The target is bS20 from Clostridia, a protein of the small ribosomal subunit. Its site is almost entirely helical, with one stretch offering mainly greasy side chains and another mixing basic, polar and nonpolar ones. The binder is a 116-residue nanobody, numbered sequentially along its chain rather than by an antibody scheme. Every structure and outcome here is computed, with no assay behind it.

The target sequence is MPNIKSAKKRVRQTEKRTLHNNRLKTQMRYTVKKFNEALNSSDSENIKECFSNAVKVIDKAVSKGIIHKNTAARKKSSLHRKLTEANTSAS

The starting nanobody is EVQLVESGGGLVQAGGSLRLFCAASGFTVSDNIIAWLRQAPGKRREWVALIHYNGETFYADSVKDRFTISRDNAKNTVSLQMNSLKPEDTAIYFCARIDFSLASLWGQGTQVTVSS

Predicted complex (target, then binder):
Amino acid sequence: MPNIKSAKKRVRQTEKRTLHNNRLKTQMRYTVKKFNEALNSSDSENIKECFSNAVKVIDKAVSKGIIHKNTAARKKSSLHRKLTEANTSAS
Amino acid sequence: EVQLVESGGGLVQAGGSLRLFCAASGFTVSDNIIAWLRQAPGKRREWVALIHYNGETFYADSVKDRFTISRDNAKNTVSLQMNSLKPEDTAIYFCARIDFSLASLWGQGTQVTVSS
């Protein structure tokens, strides 16, 4: 039978995991937001850097088990679509 | 000179298949992001498929599992295999080099017409 110490340990580990996951989810949203903002500029190096950062954080979220690989593929697909659409608007 | 030329368009019946080709000159397709887009009459140009220089491929939801983008580095071409074609796939199809300067290179397009 689990004892009271085992139950307390599981609760604390769940709380720590939840806080860590929320920080990564917030980081993902932030990097995607920065990329979308960068697309409104003419600064190609900043656009490239923001794109790369968003992809890195999405891939990190998969490795940490925060999101499924299929979810990451959809998020990366959205990034590529937005880059492509920005290319068509600039033409 | 740097150029993209699309080919392979034509008239096809619904349910049929067609393969489009995009030939590049003046640059290497494998070092670049190459996309297919399409524009139907009276509609905005829409993204269809993309191949990243690392080989990853991405598709619009409307064509996923029906279309396949691929690359032939020896011929310096990108192709789009289109299966299970529908009348709503009727459009001019363009290939493009996509970059972060947002100064993309476009072909002239190839017409695909899908009849019911």

At the outset, the binder's CDR2 meets the target around Lys76, Ser77 and His80, while CDR3 reaches from Ile47 and Phe51 across to Leu83 and Asn87. Each mutant is made from the best design so far, the incumbent, and compared with it.

What does F100I do in CDR3? Predicted binding is much weaker. The binder's Phe100 lies against the target's Ile47, Lys48, Phe51 and Leu83, whereas the mutant cannot be placed reliably on the target. Isoleucine is also hydrophobic, but it is shorter and branches near the backbone, so it may be unable to cover what the flat ring covers.

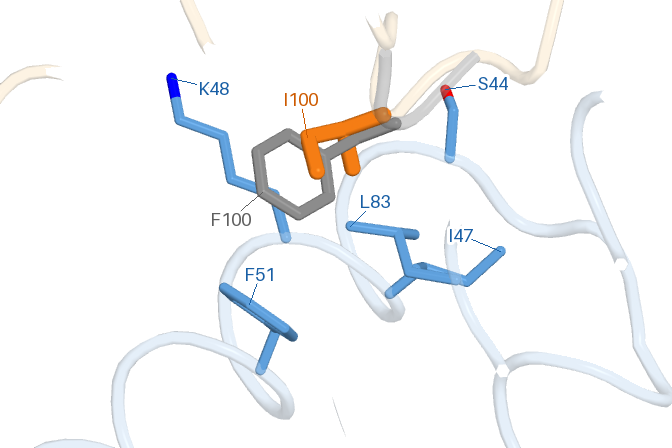
F100I is shown with the old side chain in gray, the new one in orange, and target residues including Ile47, Lys48, Phe51 and Leu83 in blue. Throughout, dashed lines are the polar contacts of just the one model drawn; a bond that most other predictions lack is treated as absent in the text.

How does H52F fare in CDR2? It lowers predicted affinity sharply. The binder's His52 rests against the target's His80, and with phenylalanine there the model finds no convincing binding mode. The new ring is larger and cannot hydrogen-bond, so either bulk or lost polarity could be responsible.

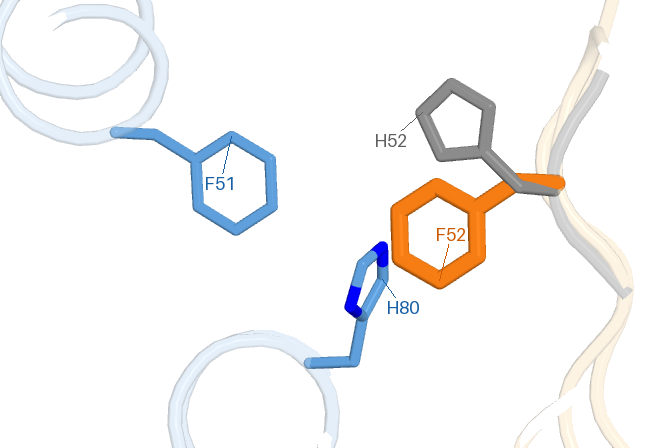
H52F is laid onto the earlier design's pose, beside the target's Phe51 and His80.

What happens with F100E? Predicted binding is weaker, and the complex is left uncertain. Glutamate brings a charge to where the ring met the target's Ile47, Phe51 and Leu83, presumably a poor trade even with its Lys48 nearby. Yet the loss is smaller than with isoleucine, which the contacts do not explain.

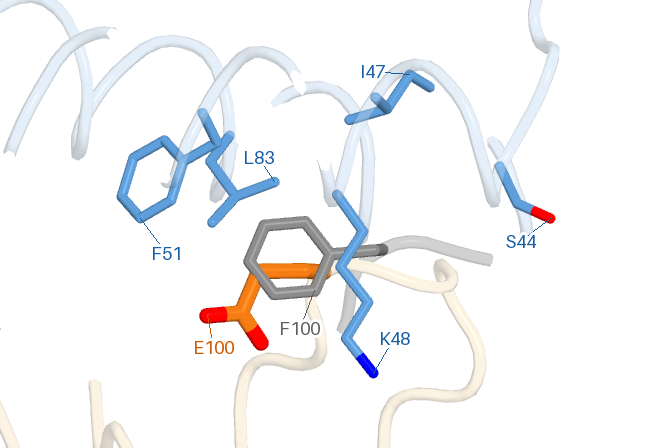
F100E is shown with the target's Ile47, Lys48, Phe51 and Leu83.

What follows from F58D in CDR2? Predicted affinity is far lower. The binder's Phe58 spans the target's Lys76, Ser77 and His80, and no dependable arrangement emerges without it. An acid might seem a natural partner for a lysine, but much of a lysine side chain is hydrocarbon, and a broad ring probably covers this surface better.

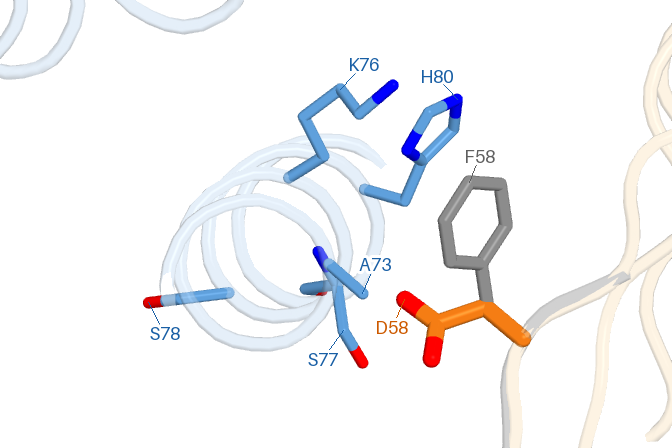
F58D is laid onto the earlier design's pose, near the target's Lys76, Ser77 and His80.

How does the design respond to E56I, also in CDR2? Its predicted binding becomes much weaker. The binder's Glu56 forms a salt bridge with the target's Lys76, which isoleucine cannot do, and the mutant has no trustworthy placement. Losing that charge pair is the likeliest cause.

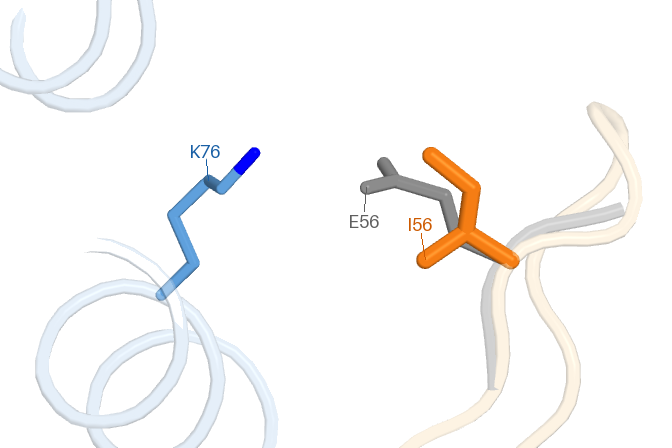
E56I is laid onto the earlier design's pose, next to the target's Lys76.

What comes of the CDR3 pair F100V/L102Y? Predicted affinity ends up far lower, with no clear binding mode. Valine takes away the ring at binder position 100, while tyrosine enlarges Leu102, which sits against the target's Ile47 and Ala86. A gap at one position or crowding at the other could do this, and the pair does not separate them.

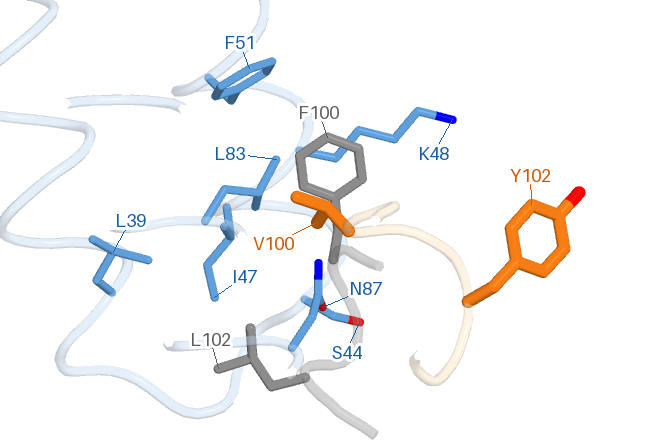
F100V/L102Y is shown among the target's Leu39, Ile47, Phe51, Leu83 and Asn87.

Where does F58N/F100Y leave the design? With much weaker predicted binding and an unresolved complex. Asparagine removes the ring that lay along the target's Lys76, Ser77 and His80, while tyrosine adds a hydroxyl near its Ile47 and Phe51. Since a small polar residue at binder position 58 has already been costly alone, we cannot pin this on the tyrosine.

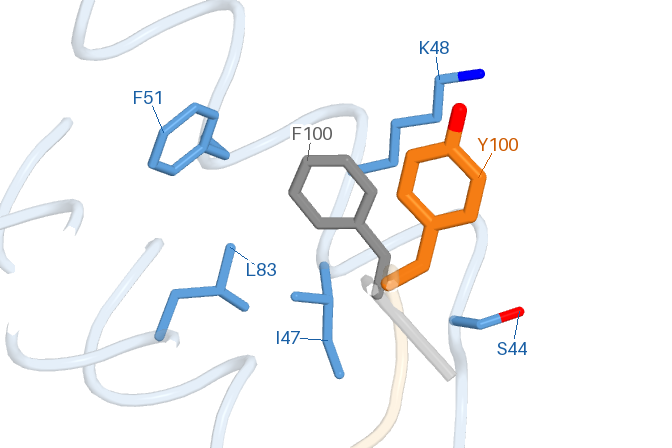
F100Y is laid onto the earlier design's pose, with the target's Ile47, Lys48, Phe51 and Leu83.

What is the effect of F100H? A large drop in predicted affinity. The contacts with the target's Ile47, Lys48, Phe51 and Leu83 give way to an uncertain placement. Histidine is flat and aromatic but smaller and more polar than phenylalanine, which suggests that merely having a ring is not enough.

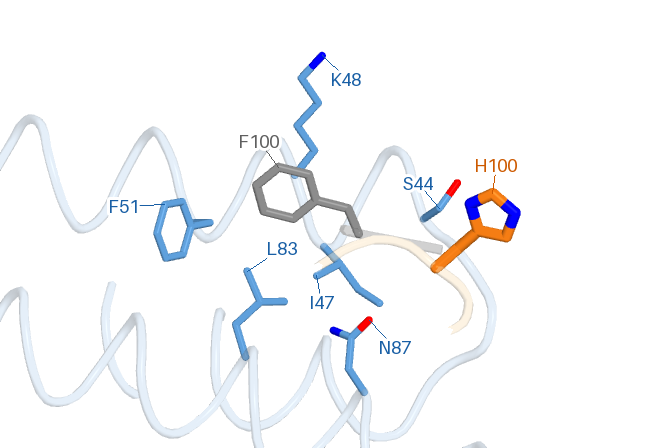
F100H is laid onto the earlier design's pose, near the target's Ile47, Phe51, Leu83 and Asn87.

How does H52N/A103G compare? Predicted binding is stronger, and this mutant becomes the incumbent. Where the binder's His52 simply leaned on the target's His80, Asn52 makes a hydrogen bond to it. In CDR3, Gly103 only grazes the target's Asn87, as alanine did. The new bond is an appealing explanation, but glycine also frees the backbone, and neither substitution is tested alone.

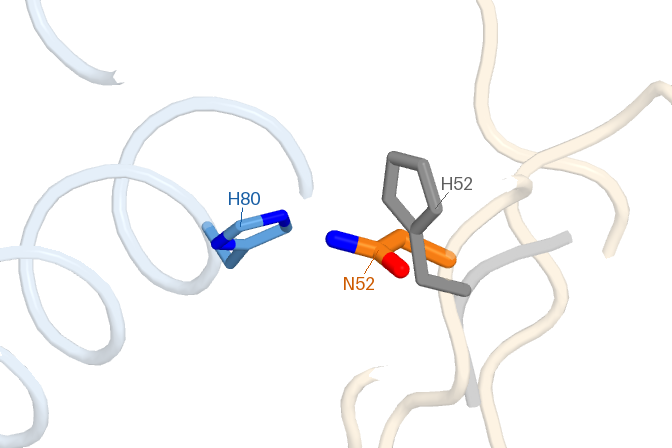
H52N is shown with the target's His80.

What do we get from Y59Q/D99F, in CDR2 and CDR3 respectively? Lower predicted affinity. Binder position 59 just brushes the target's Ser77 before and after, and position 99 keeps its hydrogen bond to the target's Asn87, which runs through the backbone. The contacts therefore do not account for the loss, though either side chain might help shape its loop.

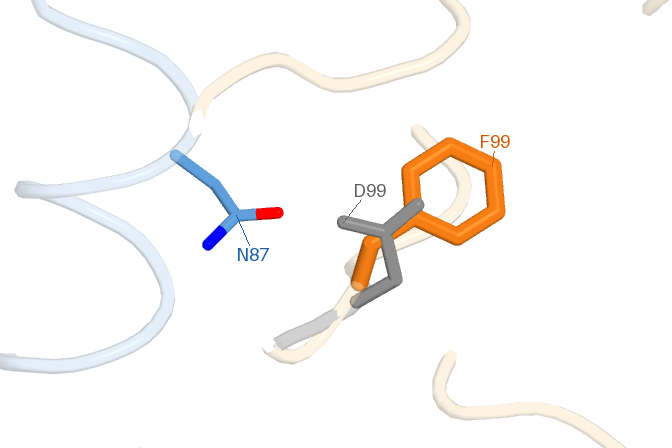
D99F is shown beside the target's Asn87.

How does E56Y/F100M turn out? Predicted binding is far weaker, and the model cannot settle on a complex. Tyrosine gives up the salt bridge to the target's Lys76. Flexible methionine replaces a rigid ring that, in this incumbent, touches the target's Ser44 as well as Ile47, Lys48, Phe51 and Leu83. Either change could contribute.

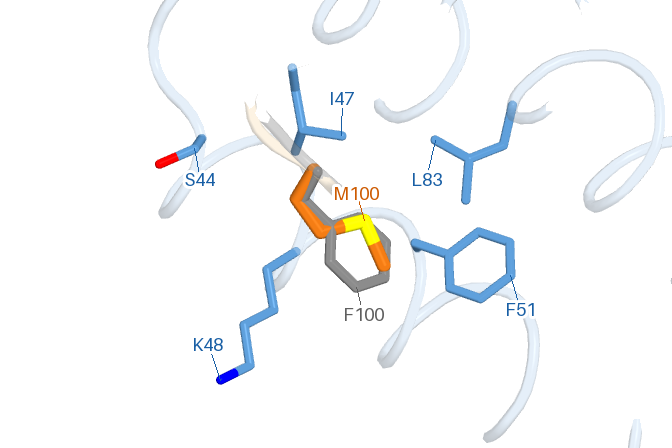
F100M is shown with the target's Ser44, Ile47, Lys48, Phe51 and Leu83.

What about F100L by itself? Predicted affinity is much lower, and here we can see what is lost. The binder's Leu100 still meets the target's Lys48, Phe51 and Leu83 but no longer reaches Ser44 or Ile47. This supports the idea that the patch needs phenylalanine's breadth and shape as well as its greasiness.

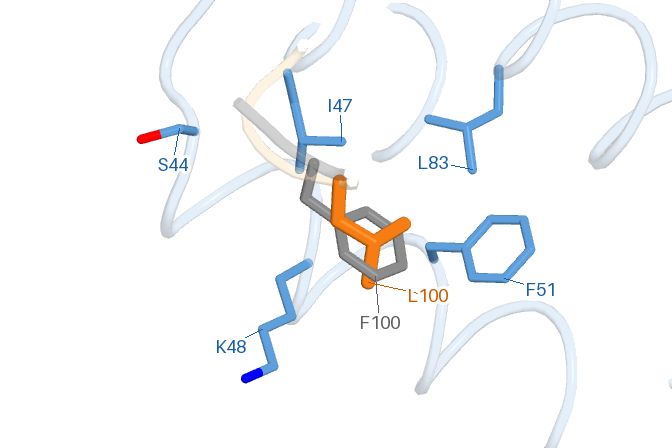
F100L is shown against the target's Ser44, Ile47, Lys48, Phe51 and Leu83.

What does E56D/L102Y bring? Much weaker predicted binding, without a reliable placement. Aspartate keeps the charge but is one carbon shorter, so it may fall short of the target's Lys76. Tyrosine may crowd the space that leucine fills beside the target's Ile47 and Ala86. Both mutants carrying L102Y fare badly, but each has a second substitution.

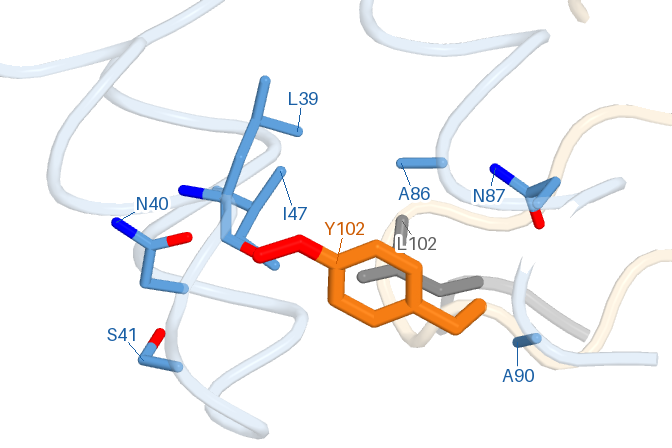
L102Y is shown near the target's Leu39, Ile47, Ala86, Asn87 and Ala90.

What happens when CDR2 receives N52D/N54D? Predicted affinity falls a long way, and the binding mode becomes uncertain. The binder's Asn52 hydrogen-bonds to the target's His80, while Asn54 has no consistent partner. Aspartate is similar in shape but lacks the amide's ability to donate a hydrogen bond, and two extra acids near the binder's Glu56 might also unsettle the loop.

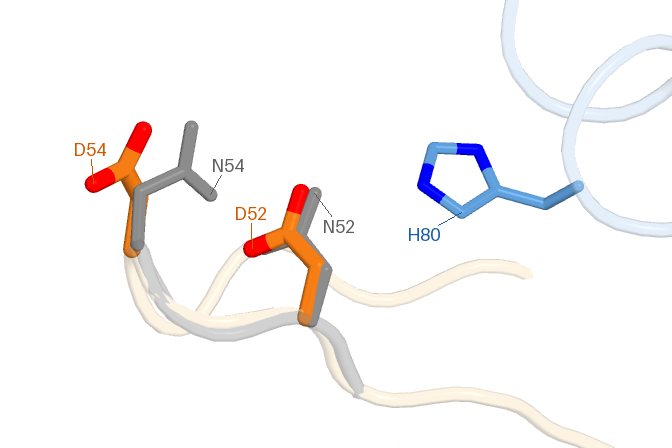
N52D/N54D is laid onto the earlier design's pose, by the target's His80.

How does S104G play out in CDR3? It gives stronger predicted binding and is carried forward as the new incumbent. The binder's Ser104 rested against the target's Asn87, whereas Gly104 hydrogen-bonds to it through the backbone. This single substitution earns the credit, probably because having no side chain lets the main chain approach or turn more favorably.

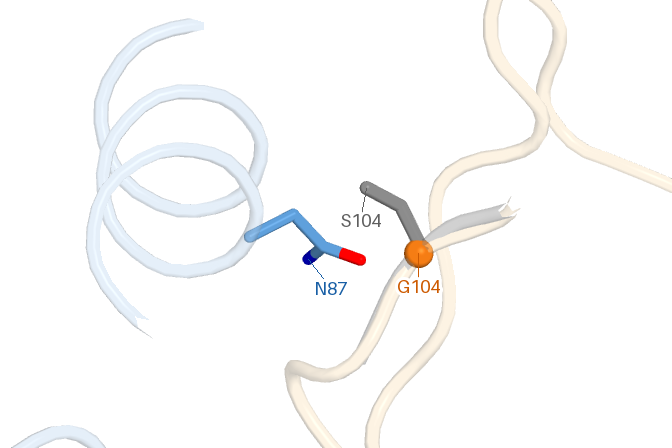
S104G is shown with the target's Asn87.

What is the result of I98W/G104K, both in CDR3? Predicted binding is far weaker, and no credible complex emerges. The binder's Ile98 nestles against the target's Leu83, Thr84 and Asn87, where tryptophan may be too large. Lysine puts a long side chain where glycine made its backbone bond to that same Asn87. Either could push the loop off the helix.

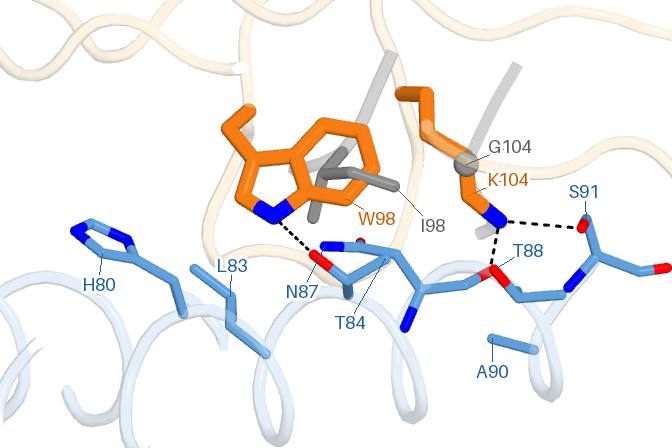
I98W/G104K is shown along the target's His80, Leu83, Thr84, Asn87 and Thr88.

How does CDR2 handle E56Y/F58S? Predicted affinity is lower, although new contacts form. The binder's Tyr56 hydrogen-bonds to the backbone of the target's Ala73 and Ser77 and lies against its Lys76 and His80. The binder's Ser58 also hydrogen-bonds to that Ser77. These gains apparently do not repay the loss of the salt bridge and the Phe58 ring together, so more hydrogen bonds need not make a better interface.

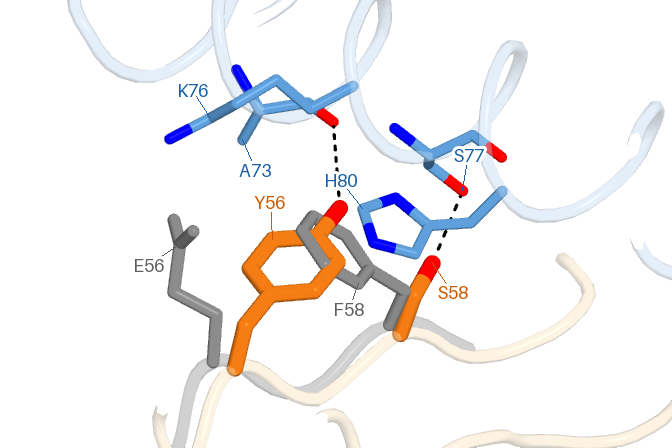
E56Y/F58S is shown with the target's Ala73, Lys76, Ser77 and His80.

What does I98T/L102D do? It leaves predicted binding much weaker and the placement in doubt. Threonine is smaller and more polar than the isoleucine that met the target's Leu83, Thr84 and Asn87, and aspartate brings a charge beside its Ile47 and Ala86. Both plausibly erode hydrophobic packing, in shares we cannot tell apart.

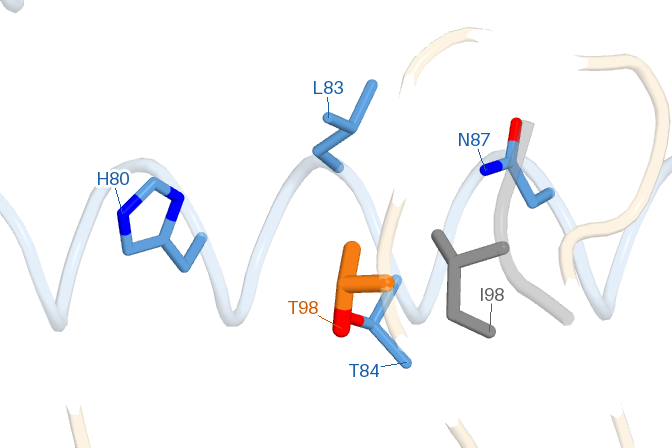
I98T is shown near the target's His80, Leu83, Thr84 and Asn87.

The best design overall carries H52N/A103G/S104G. Its predicted binding is much stronger than that of the starting nanobody, though the modelled interface is only moderately certain.

Its sequence is EVQLVESGGGLVQAGGSLRLFCAASGFTVSDNIIAWLRQAPGKRREWVALINYNGETFYADSVKDRFTISRDNAKNTVSLQMNSLKPEDTAIYFCARIDFSLGGLWGQGTQVTVSS

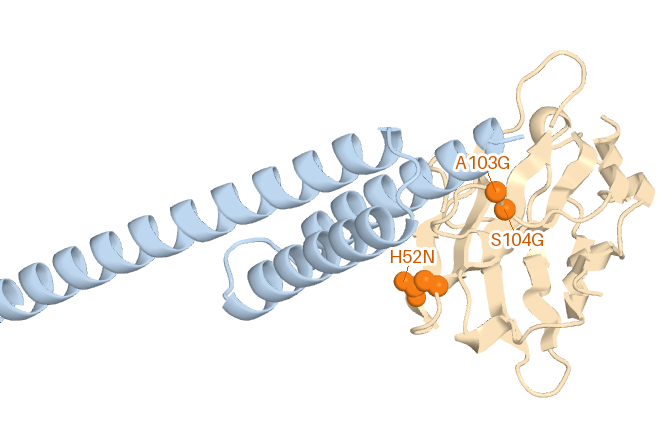
The whole final complex is shown with the target in pale blue, the binder in pale orange, and the side chains that differ from the start as orange spheres.

So what does this target want from a binder? The predictions favor phenylalanine at binder position 100, spread over the target's Ile47, Lys48, Phe51 and Leu83, and no replacement tried alone matches it. They favor keeping medium-sized aliphatic residues beside it, Ile98 and Leu102, although those are only changed in pairs. At the target's Asn87 they favor backbone hydrogen bonds from binder positions 99 and 104, with glycine at 104.

In CDR2, the predictions favor Glu56 for its salt bridge to the target's Lys76, and the Phe58 ring across the target's Lys76, Ser77 and His80. A small neutral amide at binder position 52 appears to suit that His80, with the caveat that Asn52 arrives together with Gly103. The binder's Leu50 also meets the target's His80, and its framework residues Leu37, Trp47 and Trp106 cover the target's Arg81, Thr84 and Thr88, but these four go untested.

The predictions argue against shrinking either phenylalanine or making it polar, against giving up the salt bridge, and against a bulky hydrophobic ring at binder position 52. More tentatively, they discourage extra acids in CDR2 and added bulk or charge where CDR3 lies close against the target's helices.